User: The target is a bacterial four-helix bundle protein.

Target sequence: MPSKAGSRSYKDLLVWQQAISLVKTIYQLTAAFPNSELYGLTAQMRRAAISIPSNIAEGQARQSVREFAQFVSHAEGSAAELETQLIISTNLDFAPATKARDALEALAGIRKMLASLRRKLSEKSKGISYLETRN

Starting binder: MLEERIREAFNKRFFRINSEAFRELARELARRAKKRFPSDDEAVAKLSRFFSDLYDATDGALSLSEVLEAFESRFS

Co-folded model of the target and the binder:
Amino acid sequence: MPSKAGSRSYKDLLVWQQAISLVKTIYQLTAAFPNSELYGLTAQMRRAAISIPSNIAEGQARQSVREFAQFVSHAEGSAAELETQLIISTNLDFAPATKARDALEALAGIRKMLASLRRKLSEKSKGISYLETRN
Amino acid sequence: MLEERIREAFNKRFFRINSEAFRELARELARRAKKRFPSDDEAVAKLSRFFSDLYDATDGALSLSEVLEAFESRFS
């Protein structure tokens, strides 16, 4: 019933909610990083984490299926960036291995959701694109 | 409480969601489950299988409102 209003449609998406939870996890994880990284890896990881739900929200707010799929693809890119940064942080011993593994597992789930959402949107856009390319 | 058990069952499959919208969904599922199942234990068992099936079918690429729609379709 509340979701039928449509004003909060991206907040209703499970992937957005899990991405928001991941942001909290990344802030907690990076709080233990050396202060020398405050404007380095810490800032980069937090920015990448925030970009995931931000891109999902912006994409759905556009209300074009093609544009939404593009923003989901951008969110996938940010997820890959964050995955790389998590691996780097463990290789540098900034992140405890168990906490980094938990974050990577959550991120893998989000990437799977994003890929499935992008495929669903691309199927819809392909049908619309086919009709529009002749007209 | 059935609501809490439903939230735990959901988050076992769909990971660590704790928004007000999610809590509202869990309350609504609890209300509907009490009308349809003879006990809280059966409700949790049925919903746990339902959440697992739903995740397997969708990879979680759905909204909270779609979860509720799927529940009604499955248990109507």

Model: Every structure and binding outcome discussed here is a computational prediction, not a measurement.

User: The first step mutates the binder with K34R, L64F and V67I. K34 has no steady target contact, L64 rests against target D12 and L14, and V67 grazes L14. Keep or toss?

Model: Keep; predicted binding improves, and this becomes the reference, the best design so far, on which mutations build. F64 retains a backbone hydrogen bond to target D12 and also reaches Q17, while I67 packs against L14, though binder L62 and S63 lose some contacts. The larger side chains may fill this surface better, but no mutation can be credited alone.

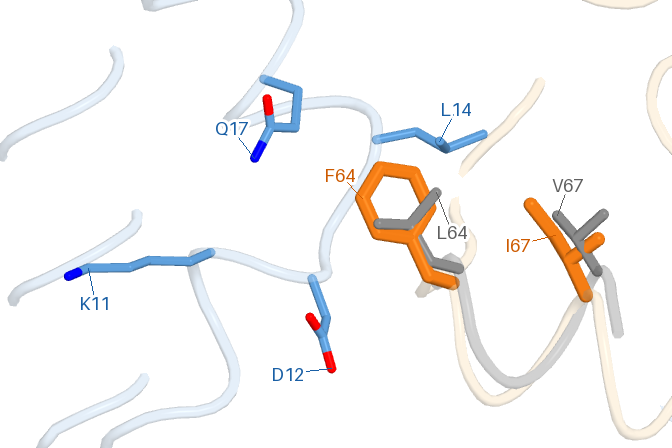
L64F and V67I near target D12, L14 and Q17, with old side chains gray, new ones orange and target residues blue. The close-ups each come from a single predicted structure, whose polar contacts are dashed; the text follows the consensus of the predictions, so the two can differ.

User: Assume R16H, D53E and L54R are introduced. R16 brushes target Q18 and S21, L54 brushes R134, and D53 has no lasting contact. Is binding predicted to drop?

Model: Yes, it is predicted to drop. H16's backbone bonds to target S21, but the binder shifts, losing the F14 hydrogen bond to target Q18 and the D59 salt bridge to K112. A charge replacing hydrophobic L54 may disturb the binder's own packing.

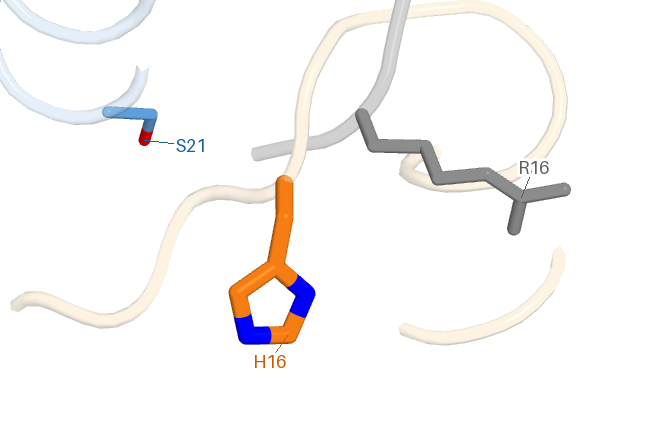
R16H beside target S21.

User: Binder F10 leans on target L14, Y55 skims K112, and T58 packs and hydrogen-bonds with Y130. Do F10V, Y55V and T58S make the association less stable?

Model: Yes, far less stable in the prediction, with no reliable binding arrangement. All three side chains shrink, possibly removing support for the binding loops.

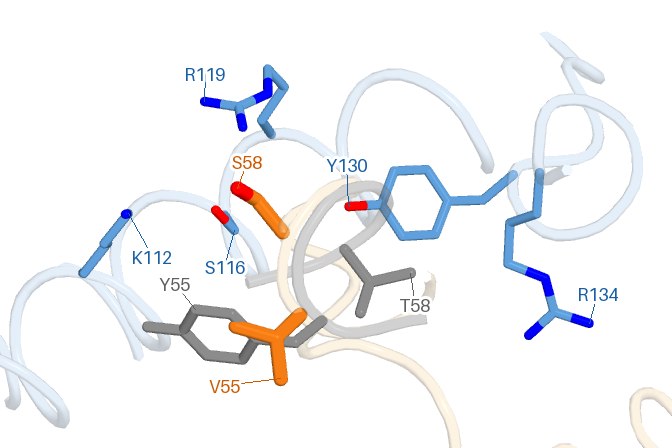
T58S and Y55V overlaid on the reference pose, near target K112, S116 and Y130.

User: Binder D59 forms salt bridges with target K112 and R119, and E66 with K120. True or false: D59R with E66A changes binding very little.

Model: False; predicted binding deteriorates sharply, and the binder cannot be placed with confidence. Removing two acids and adding arginine probably suits this positive patch poorly.

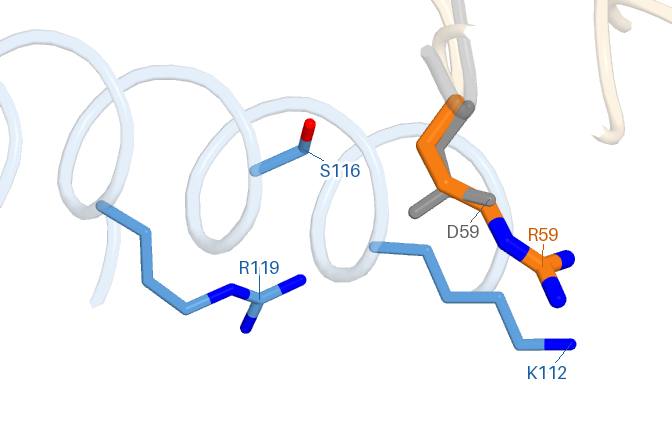
D59R with target K112, S116 and R119.

User: Does F10Y alone, changing the ring that meets target L14, give better affinity than the reference?

Model: No, much poorer predicted affinity, without a dependable pose. Tyrosine adds only a hydroxyl, which suggests this spot lacks room or a partner for a polar group.

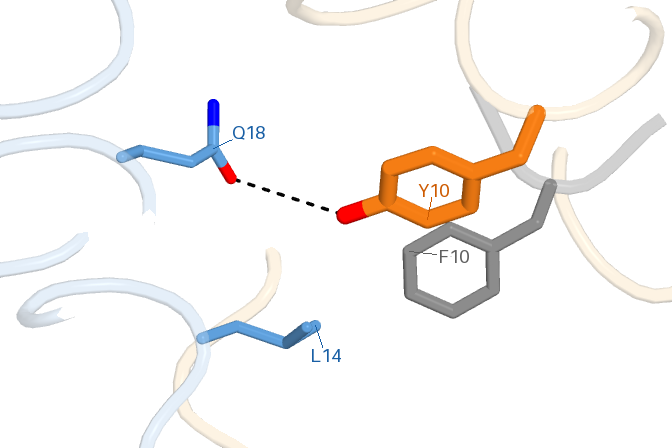
F10Y near target L14 and Q18.

User: Binder A70, in the fourth helix, makes no regular target contact. Does A70L cost any binding?

Model: Yes, binding is predicted to weaken. L70 makes no steady contact either, but the pose moves: binder F14 gains target M113 and F15 gains S21 and T25, while F14's bond to Q18 and D59's bridge to K112 break. The extra bulk may act indirectly, through the binder's helix packing.

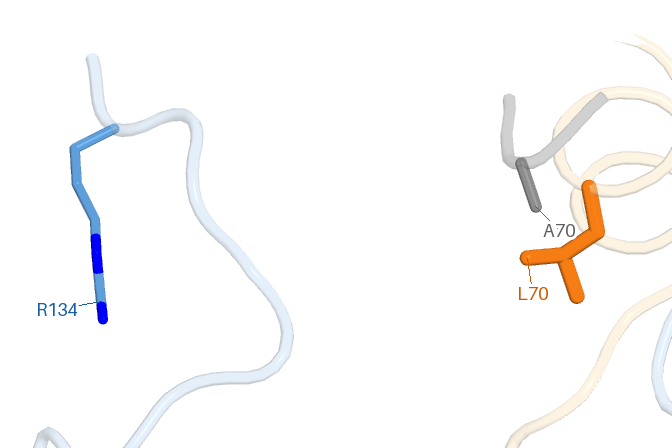
A70L with target R134.

User: Next come F22L, F64L and I67V. F22 has no steady target contact, F64 touches target D12, L14 and Q17, and I67 touches L14. Keep or toss?

Model: Toss; modelled binding worsens. L64 no longer packs against target D12 or Q17, and V67 hardly reaches L14. This fits a benefit from larger side chains at 64 and 67, although F22L could contribute.

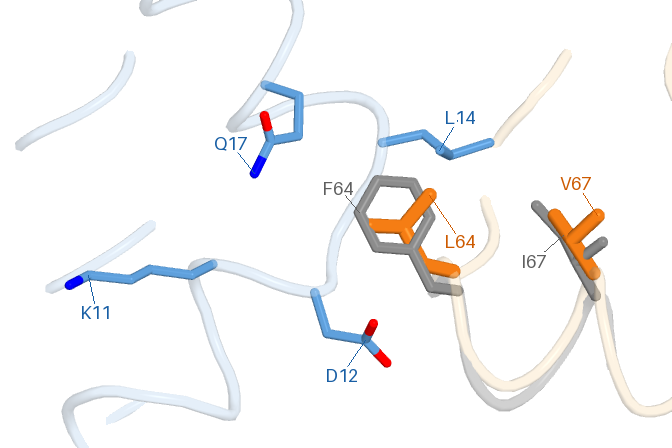
F64L and I67V near target D12, L14 and Q17.

User: Suppose A57V, E66W and A70E go in. A57 lies against target R134, E66 pairs with K120 and touches L131, and A70 has no regular partner. Is binding predicted to drop?

Model: Yes, a drop is predicted. None of the new residues holds a target contact. The binder shifts, with F14 and F15 gaining packing around target Q18, S21 and L22 while D59 leaves K112. Which mutation is responsible is unclear.

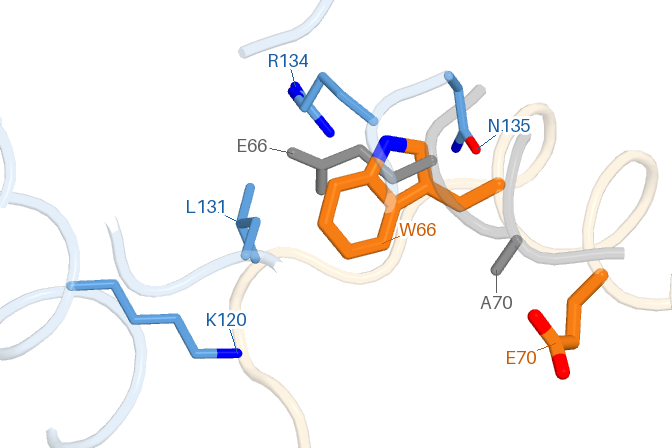
E66W and A70E with target K120, L131 and R134.

User: Does E66I alone, replacing that same partner of target K120 and L131, make the association less stable?

Model: No, the computed association becomes more stable, making this the new reference. I66 has no steady target contact. In the shifted pose, binder F14 trades its hydrogen bond to target Q18 for packing, F15 gains S21 and L22, and D59 leaves K112. The previous step shows the same changes with the opposite outcome, so these contacts do not explain the gain.

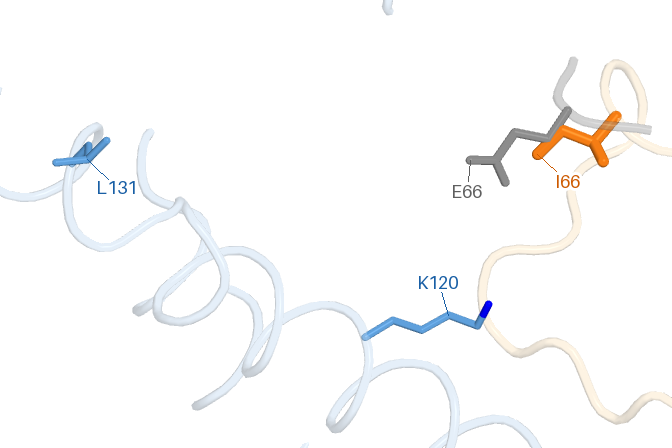
E66I with target K120 and L131.

User: Binder F15 now touches target S21, L22, T25 and A106, while R16 forms a salt bridge with D102. True or false: F15Q with R16P changes binding very little.

Model: False; predicted binding improves, and both mutations join the reference. Backbone hydrogen bonds to target Q18 and S21 persist, and Q15 still meets S21 and A106. The L22, T25 and D102 contacts go, as do binder I17's packing with target Q18 and S19's bond to Q17. Proline may stiffen the loop and glutamine may suit its partly polar surroundings, but their effects cannot be separated.

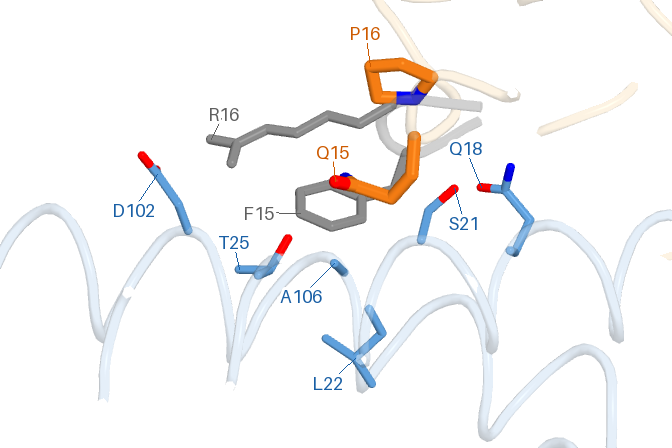
F15Q and R16P near target Q18, S21, D102 and A106.

User: Binder L62 meets target L14 through both packing and a backbone hydrogen bond. Does L62V give better affinity?

Model: No, expected affinity is far poorer, and no trustworthy complex emerges. Valine is shorter and branches next to the backbone, so it may compromise both interactions.

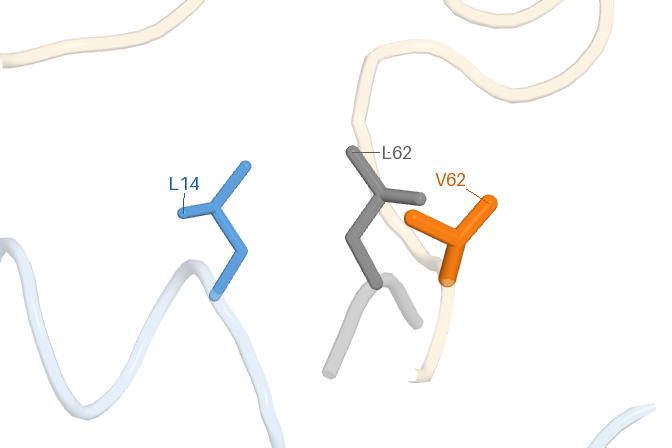
L62V beside target L14.

User: Binder I17 sits against target Q17. Does I17L cost anything?

Model: Yes, a great deal of predicted binding. Leucine still touches target Q17, and binder S19 even regains its hydrogen bond there, so the contacts leave the loss unexplained. Isoleucine's shape may matter to the loop.

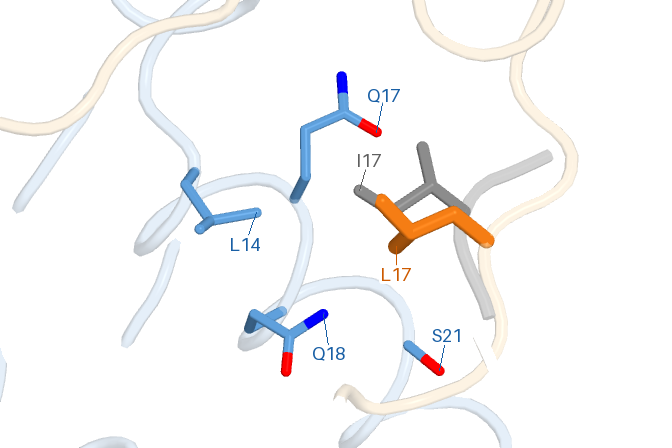
I17L among target L14, Q17, Q18 and S21.

User: This step combines F10L, G60V and S63N. F10 contacts target L14, G60's backbone bonds to S116, and S63 rests on D12. Keep or toss?

Model: Toss; predicted binding worsens greatly, leaving the pose uncertain. Glycine may allow a loop shape that valine cannot adopt, though either other mutation could be to blame.

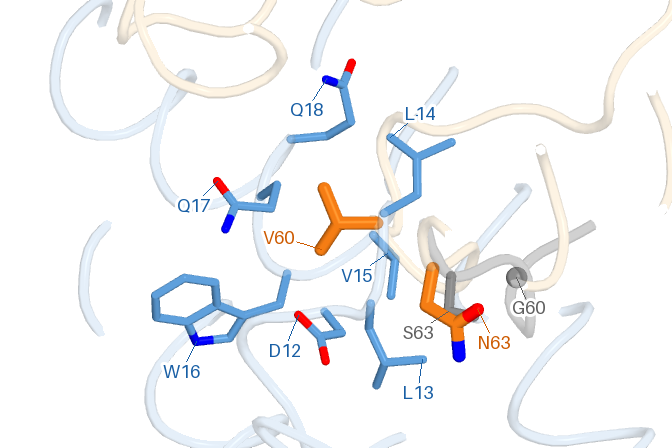
S63N and G60V overlaid on the reference pose, along target D12 through Q18.

User: Assume F10M, F14H and D59L are introduced. Both phenylalanines press on target L14, F14 also meets Q18, and D59 now pairs with K120. Is binding expected to drop?

Model: Yes, it is expected to drop steeply, with no well-defined complex. Weaker hydrophobic cover for target L14 and the removal of a salt bridge are both plausible causes.

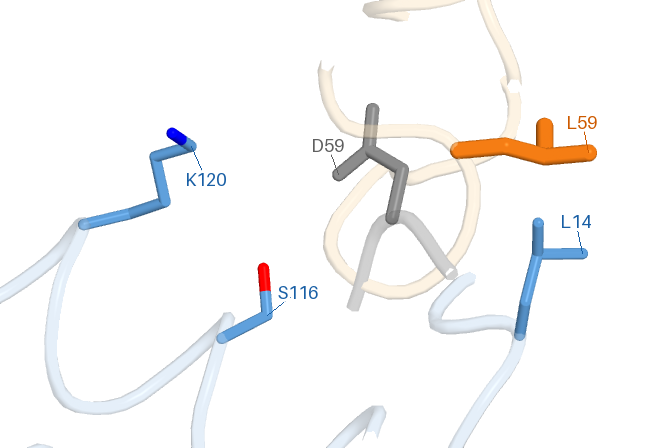
D59L with target L14, S116 and K120.

User: Binder A61 only lightly touches target L13, L117 and K120. Does A61R destabilize the association?

Model: Yes, the modelled association is much less stable, and its geometry is unresolved. Arginine may crowd the target leucines and repel K120. A light contact need not mean spare room.

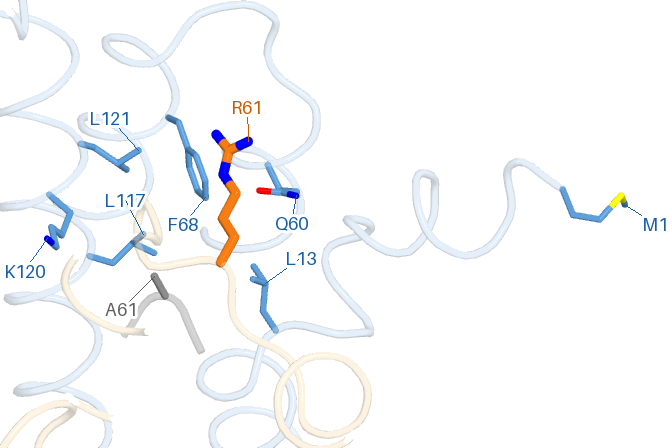
A61R among target L13, L117, K120 and L121.

User: Binder F14 lies against target L14 and Q18, and I17, in the same loop, against Q17. True or false: F14N with I17H changes binding very little.

Model: False; computed binding deteriorates severely, and no credible pose remains. Both mutations swap a hydrophobic side chain for a more polar one, which may weaken the loop's packing against the target, but neither is isolated here.

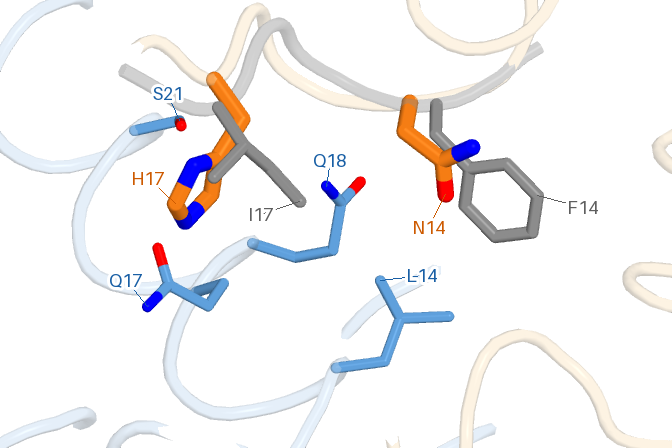
I17H and F14N overlaid on the reference pose, near target L14, Q17, Q18 and S21.

User: Binder Y55 now grazes target E105 and G109, and S63 touches D12. Do Y55F and S63A give better affinity than the reference?

Model: No, predicted affinity is far poorer, with no convincing placement. Each mutation removes just a hydroxyl, so at least one of those groups probably matters, perhaps within the binder itself.

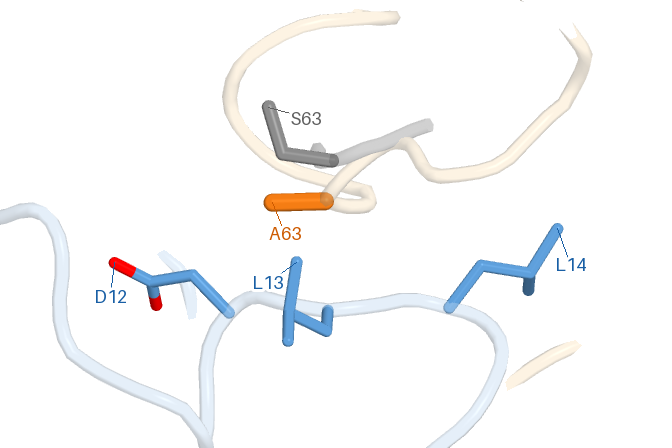
S63A near target D12, L13 and L14.

User: Binder Q15 contacts target Q18, S21 and A106, Y55 skims E105 and G109, and S65 has no steady partner. Do Q15R, Y55F and S65Y cost any binding?

Model: Yes, the predicted loss is large, and there is no reliable pose to inspect. Y55F recurs from the previous step, which casts suspicion on it without isolating it.

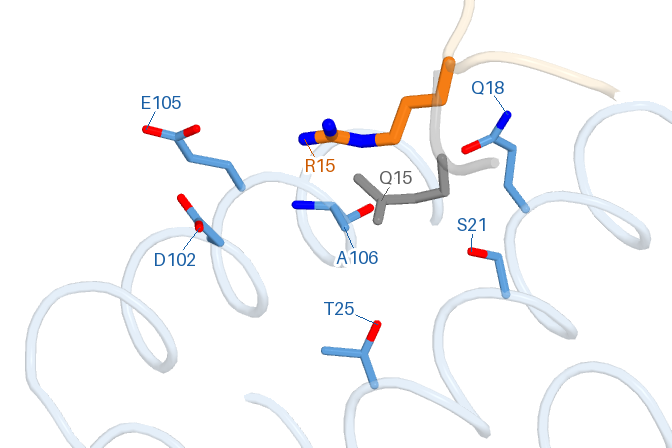
Q15R near target Q18, S21, E105 and A106.

User: Binder T58 packs against target K112 and M113 and bonds to S116, S63 touches D12, and F22 has no lasting contact. F22A, T58R and S63D: keep or toss?

Model: Toss; modelled binding is far worse. R58 keeps the backbone bond to target S116 but loses M113 and brings positive charge close to K112. D63 still touches target D12, now acid against acid. Repulsion is a plausible cause, and F22A may also hollow out the binder.

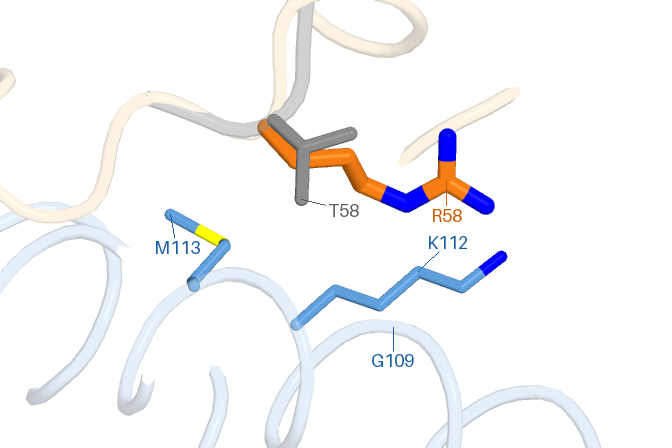
T58R beside target G109, K112 and M113.

User: Which design comes out best?

Model: The reference carrying F15Q, R16P, K34R, L64F, E66I and V67I. This design is predicted to bind far better than the start, with a confidently modelled interface.

Final sequence: MLEERIREAFNKRFQPINSEAFRELARELARRARKRFPSDDEAVAKLSRFFSDLYDATDGALSFSIILEAFESRFS

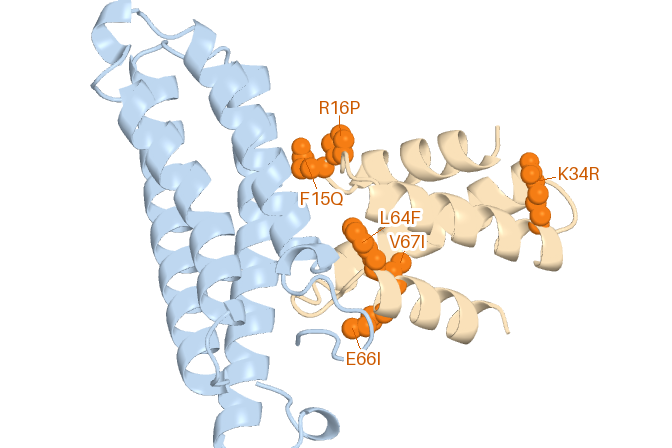
The final complex, with the target pale blue, the binder pale orange and side chains that differ from the start as orange spheres.

User: What does this target want from a binder?

Model: The predictions favor hydrophobic cover for target L14 from binder F10, F14 and L62, with the larger F64 and I67 pair nearby. Backbone hydrogen bonds from L62 to target L14 and from F64 to D12 anchor this region. In the first binding loop, the predictions favor Q15 with P16, whose backbones bond to target Q18 and S21, and isoleucine at 17 against Q17.

Facing target K112, M113, S116 and K120, they favor neutral T58, acidic D59 and small G60 and A61, with isoleucine preferred to glutamate at binder position 66. They argue against arginine at this positive patch, extra bulk at 70, and even the conservative-looking F10Y, I17L and L62V. Binder Y55 and S63 are best retained too, although that evidence, like the evidence for 14, 58, 59 and 60, comes only from combined mutations.